# Side-chain chemistry at the surface of a Deinococcus phosphotransferase domain

Binding a surface of helices, strands and loops means displacing water from oily and polar groups alike, and each asks for different compensation. Here that problem faces a 66-residue minibinder whose target is an aminoglycoside phosphotransferase domain-containing protein from Deinococcus sp. KSM4-11. All structures are computed, and every verdict on binding comes from a prediction, not a measurement.

Target sequence: MPGDLLVDTLWRDPTSAERLGLRLGELHAWLHAWHVPDAICQVLRLPDDAPVQGKALLHLDLHLLNVLVHGGQLGTVLDWEGARLGDARLDVARTLSILSVDPAILALSPEHRQAVRRLRRAYLEAYSRATEVTSDGLAPFLAWAGRYLIKDLSGKVEDGTLDPARRWTRAWLRRAAGQRPS

Starting binder: MIRKIIDSSDNSSDFYKKLYKERKKFTPKEFKISNLFSIFYQLDEINKALSDKEKFEIILEAYDKL

In silico complex, binder last:
């Protein structure tokens, strides 16, 4: 489907970062609020041993390269091949981890990294407002997402470039452990 | 507009082509709904498991709730 990628729109006009982030958070929250029909649940569920918690449609790879923009509006979301049913917080955490510690993001110029940070902040703000999910409620999911990112990229990138994702994972594991009642 | 395109479409493939052709006229809500249909085409297991009638019914139900 033709259209500009979200990343290309952001680079063309970095002052749009907050507006694009707000729209992405709203879109993602809307997708997670959609009640997935039983016919799709029966097909999309994978034959894994782990039980499925939650019934939201998860993209699990939503980021700047997987969204088209048309006329200033977010359009088609691409690359649904990894989709699952599950807890929407897994999906949010995946997006946040990619936009924070993916080696491709960390390799960006300082100006582009700043634009991504503004977009990421606005994304979480909009998602949280629509769903009441908070960053504190995300800690164990953010740790999971860090491990996911490391596993997904192992053997595909220089291993040292994954050190920020390893630090991310450890930090969120510590935060999640500190939140447990004793 | 989504209803008109569904009504004039022979099948889901024809619908997708016409939807793309009309995208310049879409409102933000129509873009949201168009994402649900693109999911049907991007997830092979869903695309194969649902008839065109079922896909259109799901799209219209979601559209009517917006």
């Amino acid at each position: 489907m033709p259209g500009d990628l979200l990343v290309d729109t952001l680079w063309r006009d970095p002052t749009s970062a907050e507006r694009l982030g707000l729209r992405l958070g709203e879109l993602h929250a809307w997708l997670h609020a959609w009640h997935v029909p039983d016919a799709i649940c029966q097909v999309l569920r994978l034959p894994d041993d782990a039980p499925v918690q939650g019934k939201a449609l998860l993209h699990l790879d939503l980021h700047l390269l997987n969204v088209l923009v048309h006329g200033g509006q977010l359009g088609t979301v691409l690359d649904w091949e990894g989709a699952r049913l599950g807890d929407a917080r897994l999906d949010v955490a995946r997006t946040l981890s990619i936009l924070s510690v993916d080696p491709a993001i960390l390799a960006l110029s300082p100006e582009h990294r700043q634009a991504v940070r503004r977009l990421r902040r606005a994304y979480l703000e909009a998602y949280s407002r629509a769903t009441e999910v908070t960053s504190d409620g995300l800690a164990p999911f953010l740790a999971w997402a860090g491990r996911y990112l490391i596993k997904d990229l192992s053997g595909k990138v220089e291993d040292g470039t994954l050190d920020p994702a390893r630090r991310w994972t450890r930090a969120w594991l510590r935060r999640a452990a500190g939140q447990r009642p004793s | 507009m989504i209803r008109k395109i569904i009504d004039s479409s022979d099948n889901s493939s024809d619908f997708y082509k016409k939807l793309y052709k009309e995208r310049k006229k879409f409102t933000p809500k129509e873009f949201k709904i168009s994402n649900l249909f693109s999911i049907f085409y991007q997830l092979d297991e869903i695309n194969k498991a649902l008839s065109d009638k079922e896909k259109f019914e799901i799209i219209l139900e979601a559209y009517d709730k917006l």

Mutations always refer to the binder. Each variant is built from, and compared with, the best design so far, called the incumbent.

## Helix 3 and its surroundings

The starting binder has no reliable placement on the target, so its residues have no assignable contacts. The first variant combines R23Q in helix 2, Q42V in helix 3 and L50E in a loop. Carrying these, the binder is predicted to attach less firmly. It remains unplaced, leaving no structural explanation.

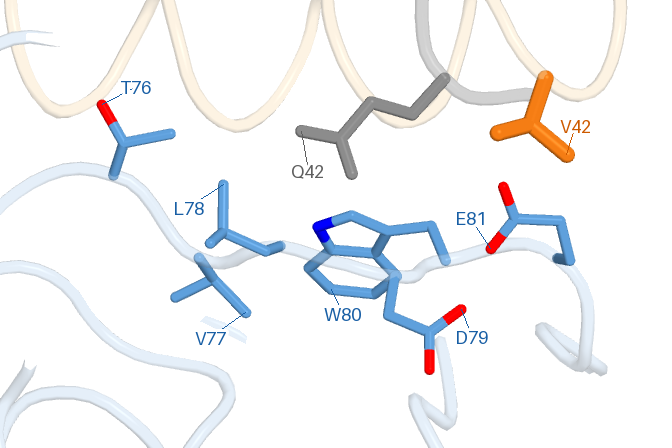
Q42V beside the target's Thr76 to Glu81, with the old side chain gray, the new one orange and target residues blue. Each close-up shows one of several predicted models, with close polar atoms joined by dashes; only those that persist from model to model count as bonds in the text.

L36Y in helix 3 and A49F in helix 4 put aromatic rings on the same starting design. With them, the complex is expected to be less stable. Again, no dependable pose emerges.

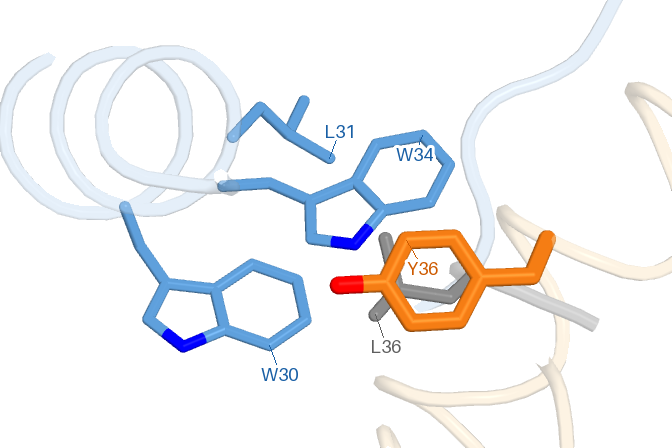
L36Y with the target's Trp30, Leu31 and Trp34.

N35S and I39F alter helix 3, while L50F alters a loop. The predicted effect is highly beneficial, and this variant becomes the incumbent. A defined interface appears. The binder's Ser35 hydrogen-bonds to the backbone of the target's Gly75 and Val77, and through its own backbone to Trp80. Phe39 nestles among the target's Ile40, Leu44, Leu57, Trp80 and Ala83, while Phe50 meets its Ala39, Ile40 and Val43. Nonpolar burial beside directional hydrogen bonds plausibly fixes the orientation, although no mutation can be credited alone.

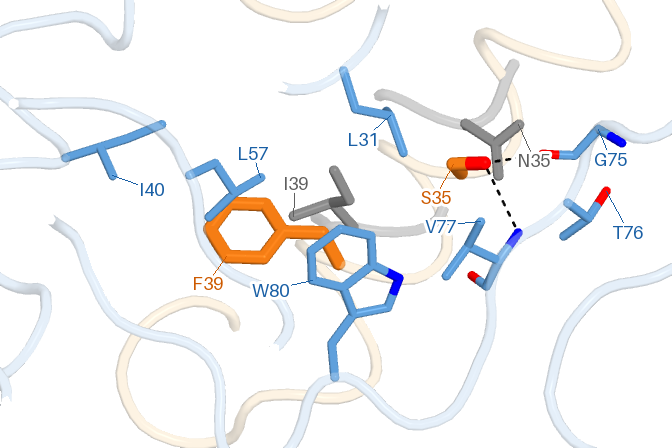
N35S and I39F with the target's Ile40, Leu57, Gly75, Val77 and Trp80.

S35V removes that serine's hydroxyl, L43Y replaces a loop leucine touching the target's Glu81, and E45I replaces a helix 4 glutamate against its Val43. Relative to the incumbent, the result is predicted to be a roughly equivalent binder, and it is not kept. Val35 trades hydrogen bonds for packing on the target's Leu27, Val77 and Trp80. Tyr43 additionally reaches the target's Leu44, Trp80 and Ala83, while Ile45 only grazes Val43. Gains and losses may cancel.

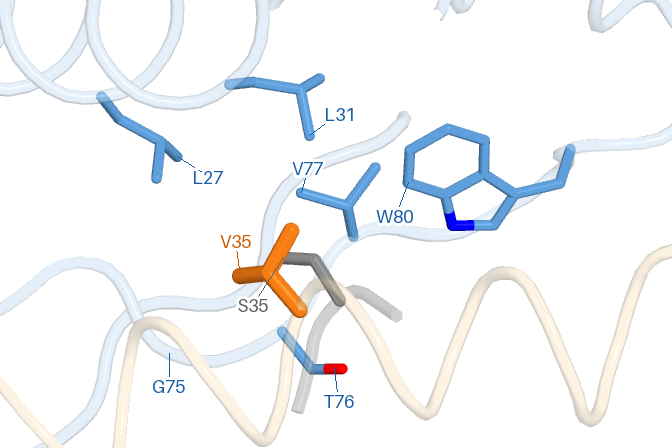
S35V with the target's Leu27, Val77 and Trp80.

F26I changes a loop residue without steady contacts. It comes with L36Q, which faces the target's Trp34, L43I, beside its Glu81, and L66F, against its Trp30, Ala33 and Trp34. Predicted binding deteriorates sharply, and the pose becomes uncertain. Placing a polar amide against tryptophan is one possible cause.

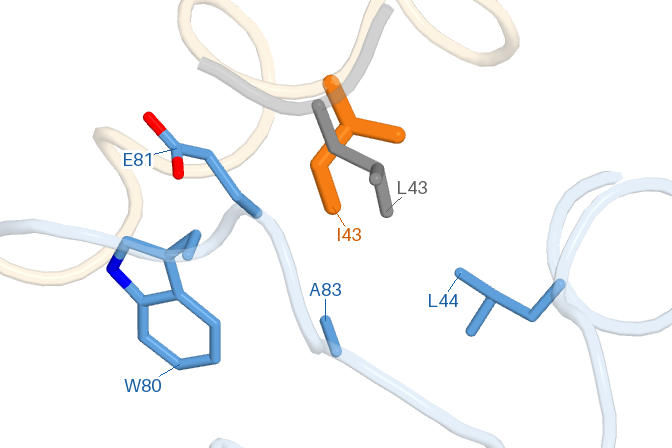
L43I with the target's Leu44, Trp80, Glu81 and Ala83.

S35R lengthens the residue bonded to the target's backbone, and E45G removes the side chain against its Val43. So altered, the binder is expected to attach far less firmly. Arg35 reaches the target's Leu27, Gly75 and Leu74 backbone but loses serine's bonds, and Gly45 scarcely meets Val43. Arginine may be too long here, and glycine may destabilize helix 4.

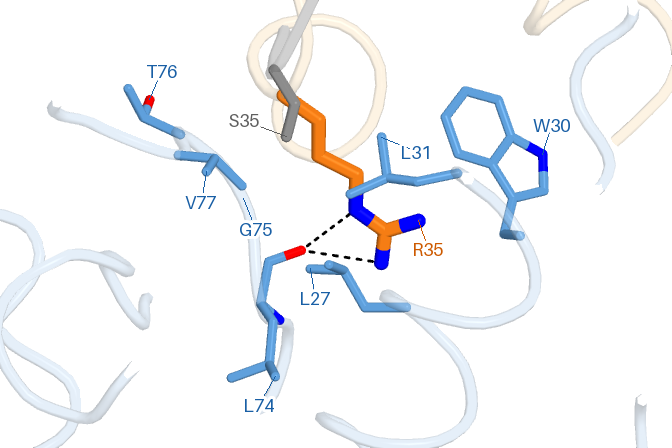
S35R with the target's Leu27, Leu74, Gly75 and Val77.

## The aromatic contacts

K32V shortens a lysine lying on the target's Leu27 and Trp30, and S38F enlarges a serine skimming its Thr76 to Leu78 and Trp80. F39Y adds a hydroxyl within the nonpolar cluster, and L66Y changes the terminal leucine by the target's Trp30. With all four, the modelled complex is much less stable and has no trustworthy pose. Crowding at 38 or a buried hydroxyl at 39 could be responsible.

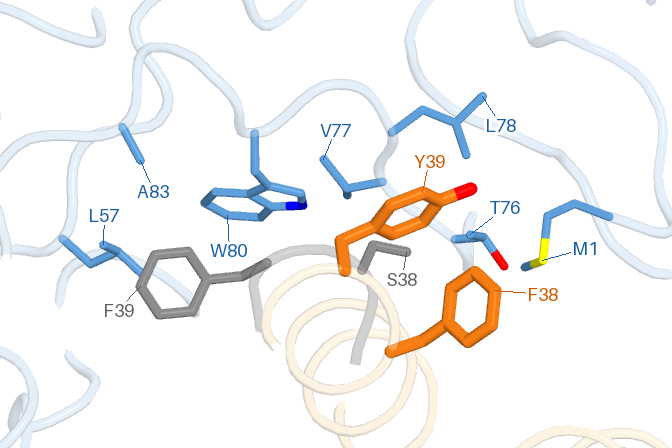
F39Y and S38F with the target's Leu57, Val77, Leu78 and Trp80.

F31N replaces a helix 3 ring spread over the target's Leu68 to His70 and Gln73 to Gly75. K32Y acts beside the target's Leu27 and Trp30, A49V beside its Val43, and F50L beside its Ala39, Ile40 and Val43. The computed verdict is favorable, and all four are carried forward. Asn31 hydrogen-bonds to the target's Leu74 backbone, and Tyr32 covers its Leu27, Trp30 and Leu31. Val49 still meets the target's Val43, while Leu50 retains only Ile40. An amide probably suits the strand backbone, and a ring the nonpolar helix.

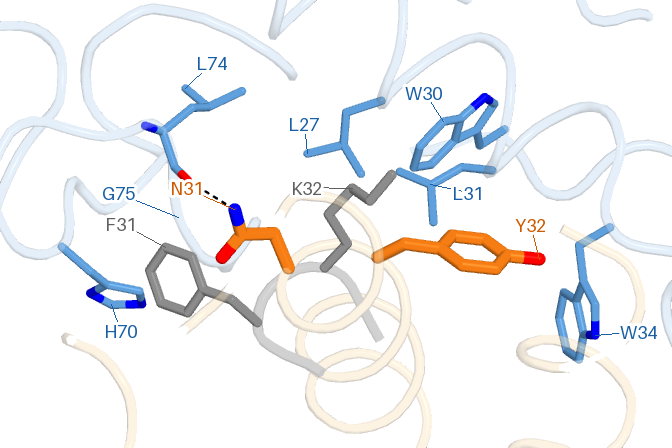
F31N and K32Y with the target's Leu27, Trp30, Leu31, Leu74 and Gly75.

P28E replaces a helix 3 proline touching the target's Arg23 and Trp30, and L43F enlarges the leucine beside its Glu81. Together they make a better predicted binder, which becomes the incumbent. Phe43 spans the target's Val43, Leu44, Glu81 and Ala83, whereas Glu28 lies near the like charge of its Glu26. The ring's broader packing is the likelier benefit, though it is not tested alone.

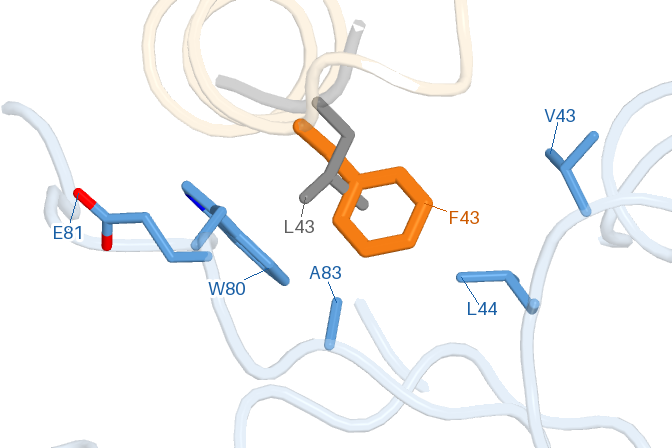
L43F with the target's Val43, Leu44, Glu81 and Ala83.

Y32K and F43L undo those aromatic substitutions, and V49D puts a charge where valine meets the target's Ala39 and Val43. Modelled binding falls steeply. Lys32 keeps only the target's Trp30, Leu43 only its Glu81, and Asp49 hardly reaches its Val43. Lost nonpolar packing is a reasonable explanation.

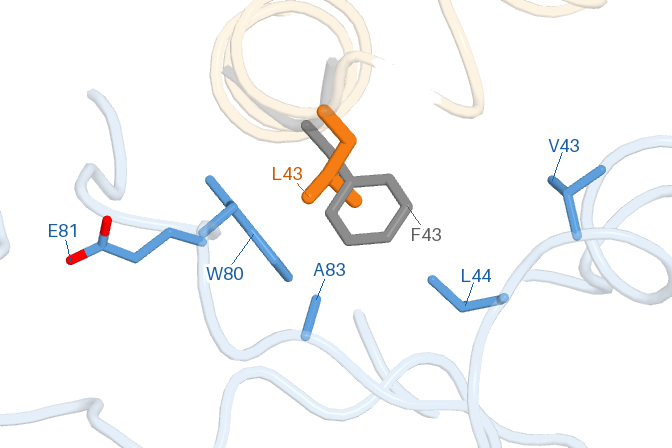
F43L with the target's Val43, Leu44, Glu81 and Ala83.

F39H changes the ring in the nonpolar cluster, and F40Y its neighbor, which rests on the target's Trp34 and Ile40. Bearing both, the binder is predicted to hold far less firmly, and its placement is uncertain. Each mutation brings a polar group to a hydrophobic surface, probably without repaying the loss of water.

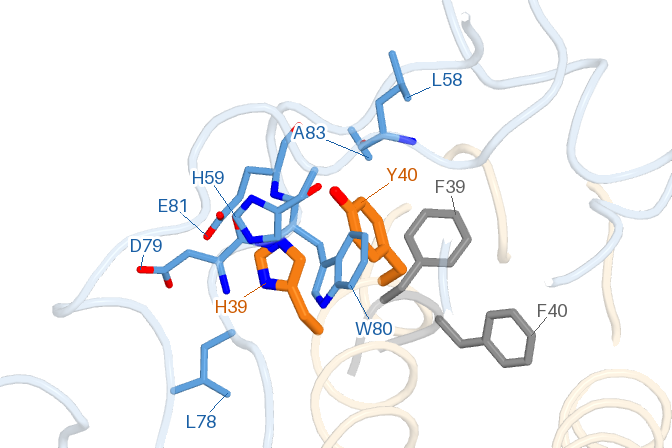
F39H and F40Y, laid onto the incumbent's pose, with the target's Leu78, Trp80 and Ala83.

## Helix 2, the strand contacts and helix 5

Y20F removes a hydroxyl from the helix 2 ring against the target's Met1 and Leu68, and F26Q changes a residue lacking persistent contacts. S34H replaces a serine hydrogen-bonded to the target's Thr76, and L66E charges a residue on its Trp30. The resulting complex is expected to be far less stable. No credible pose remains, so a lost hydrogen bond and a misplaced charge are only candidate causes.

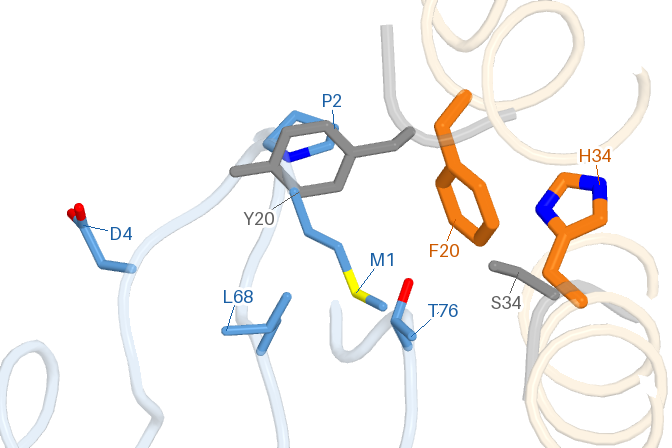
Y20F and S34H with the target's Met1, Leu68 and Thr76.

R23E reverses the charge of an arginine that forms a salt bridge with the target's Asp4 and packs on its His70. S35T adds a methyl beside the target's Val77, and I58L reshapes a helix 5 contact with its Trp34. The predicted effect is detrimental. Glu23 loses the bridge but hydrogen-bonds to the target's Thr76. Thr35 keeps the Val77 bond but not the one to Trp80, and Leu58 shifts to the target's Pro37. The new contacts apparently do not replace the old.

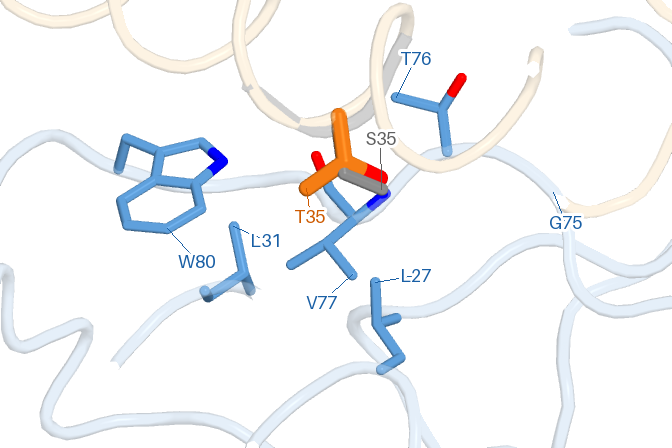
S35T with the target's Leu31, Val77 and Trp80.

R23I also removes the bridging arginine, alongside E28Q near the target's Glu26 and L66M on its Trp30. Against the incumbent, this is a much poorer binder in the prediction. Ile23 keeps the target's His70, Met66 keeps its Trp30, and Gln28 exchanges repulsion for a bond to its Leu74 backbone. The missing salt bridge may contribute, but the contacts hardly explain so large a loss.

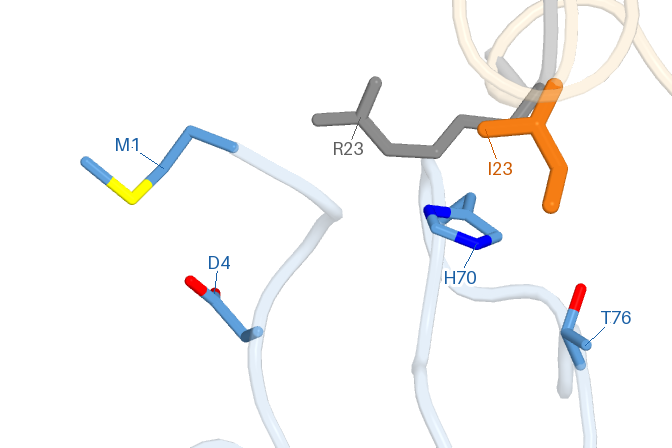
R23I with the target's Asp4 and His70.

S38L replaces a serine now bonded to the target's Val77 backbone, and Q42M a glutamine bonded to its Asp79 and Trp80 backbone. A62Y enlarges a helix 5 residue against the target's Trp30. Computed binding worsens greatly. Leu38 only brushes the target, Met42 makes no lasting contact, and Tyr62 meets its Trp34 instead. Nonpolar side chains cannot supply the lost hydrogen bonds, which likely matters.

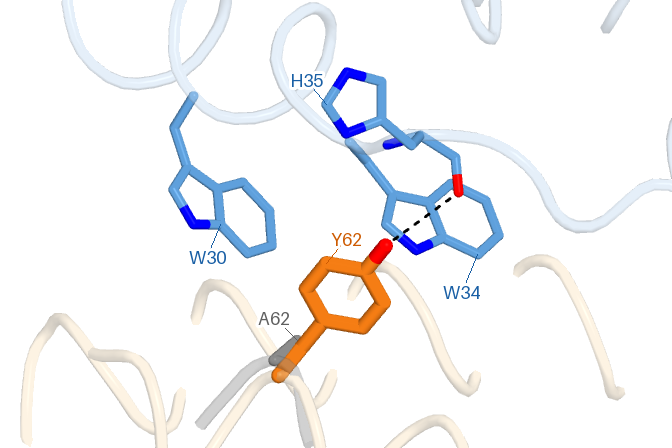
A62Y with the target's Trp30 and Trp34.

R23G deletes the side chain engaging the target's Asp4 and His70, and E45D shortens the one against its Val43. With this pair, attachment is predicted to be weaker. Asp45 preserves its contact, while Gly23 loses the bridge and most packing, which points to position 23 without isolating it.

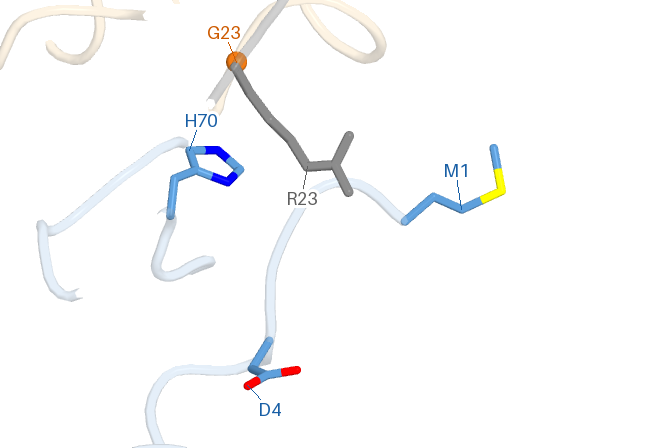
R23G with the target's Asp4 and His70.

R23H replaces the same arginine, accompanied by F39Y in the nonpolar cluster and L66Y on the target's Trp30. Predicted stability drops markedly, and the binder can no longer be placed reliably. Both tyrosines also occur in an earlier variant that loses its pose, so their effects remain entangled.

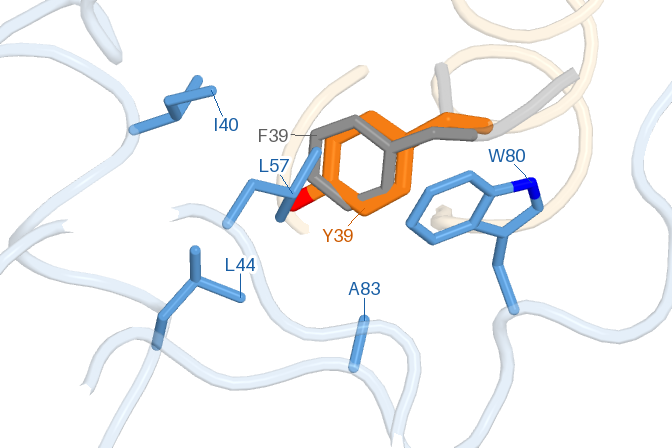
F39Y with the target's Ile40, Leu44, Leu57, Trp80 and Ala83.

## What the target asks of a binder

The best design carries P28E, F31N, K32Y, N35S, I39F, L43F, A49V and F50L, the last restoring the original leucine. It is predicted to bind far better than the start, with a confidently modelled interface.

Final binder: MIRKIIDSSDNSSDFYKKLYKERKKFTEKENYISSLFSFFYQFDEINKVLSDKEKFEIILEAYDKL

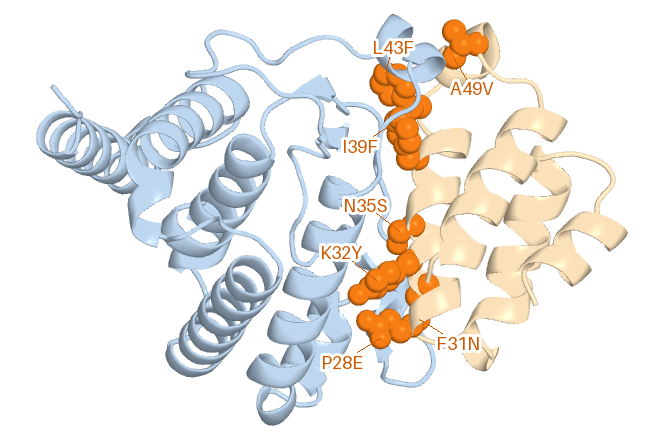
The final complex, with the target pale blue, the binder pale orange and side chains that differ from the start as orange spheres.

The predictions favor a helix 3 that combines nonpolar packing with hydrogen bonding, although grouped mutations make each preference an inference. The binder's Phe39, Phe40 and Phe43 cover the target's hydrophobic surface around Ile40, Leu44 and Ala83, with Val49 and Leu50 alongside. Its Tyr32, Leu36, Ala62 and Leu66 pack on the target's Trp30.

Along the target's Leu74 to Trp80, the models favor compact polar partners: Asn31, Ser34, Ser35, Ser38 and Gln42, though valine at 35 is tolerated in one combination. They also favor Arg23 opposite the target's Asp4. They argue against polar rings at 39 and 40, bulk at 34, 35 and 38, charge at 49 and 66, and giving up backbone hydrogen bonds without compensating packing.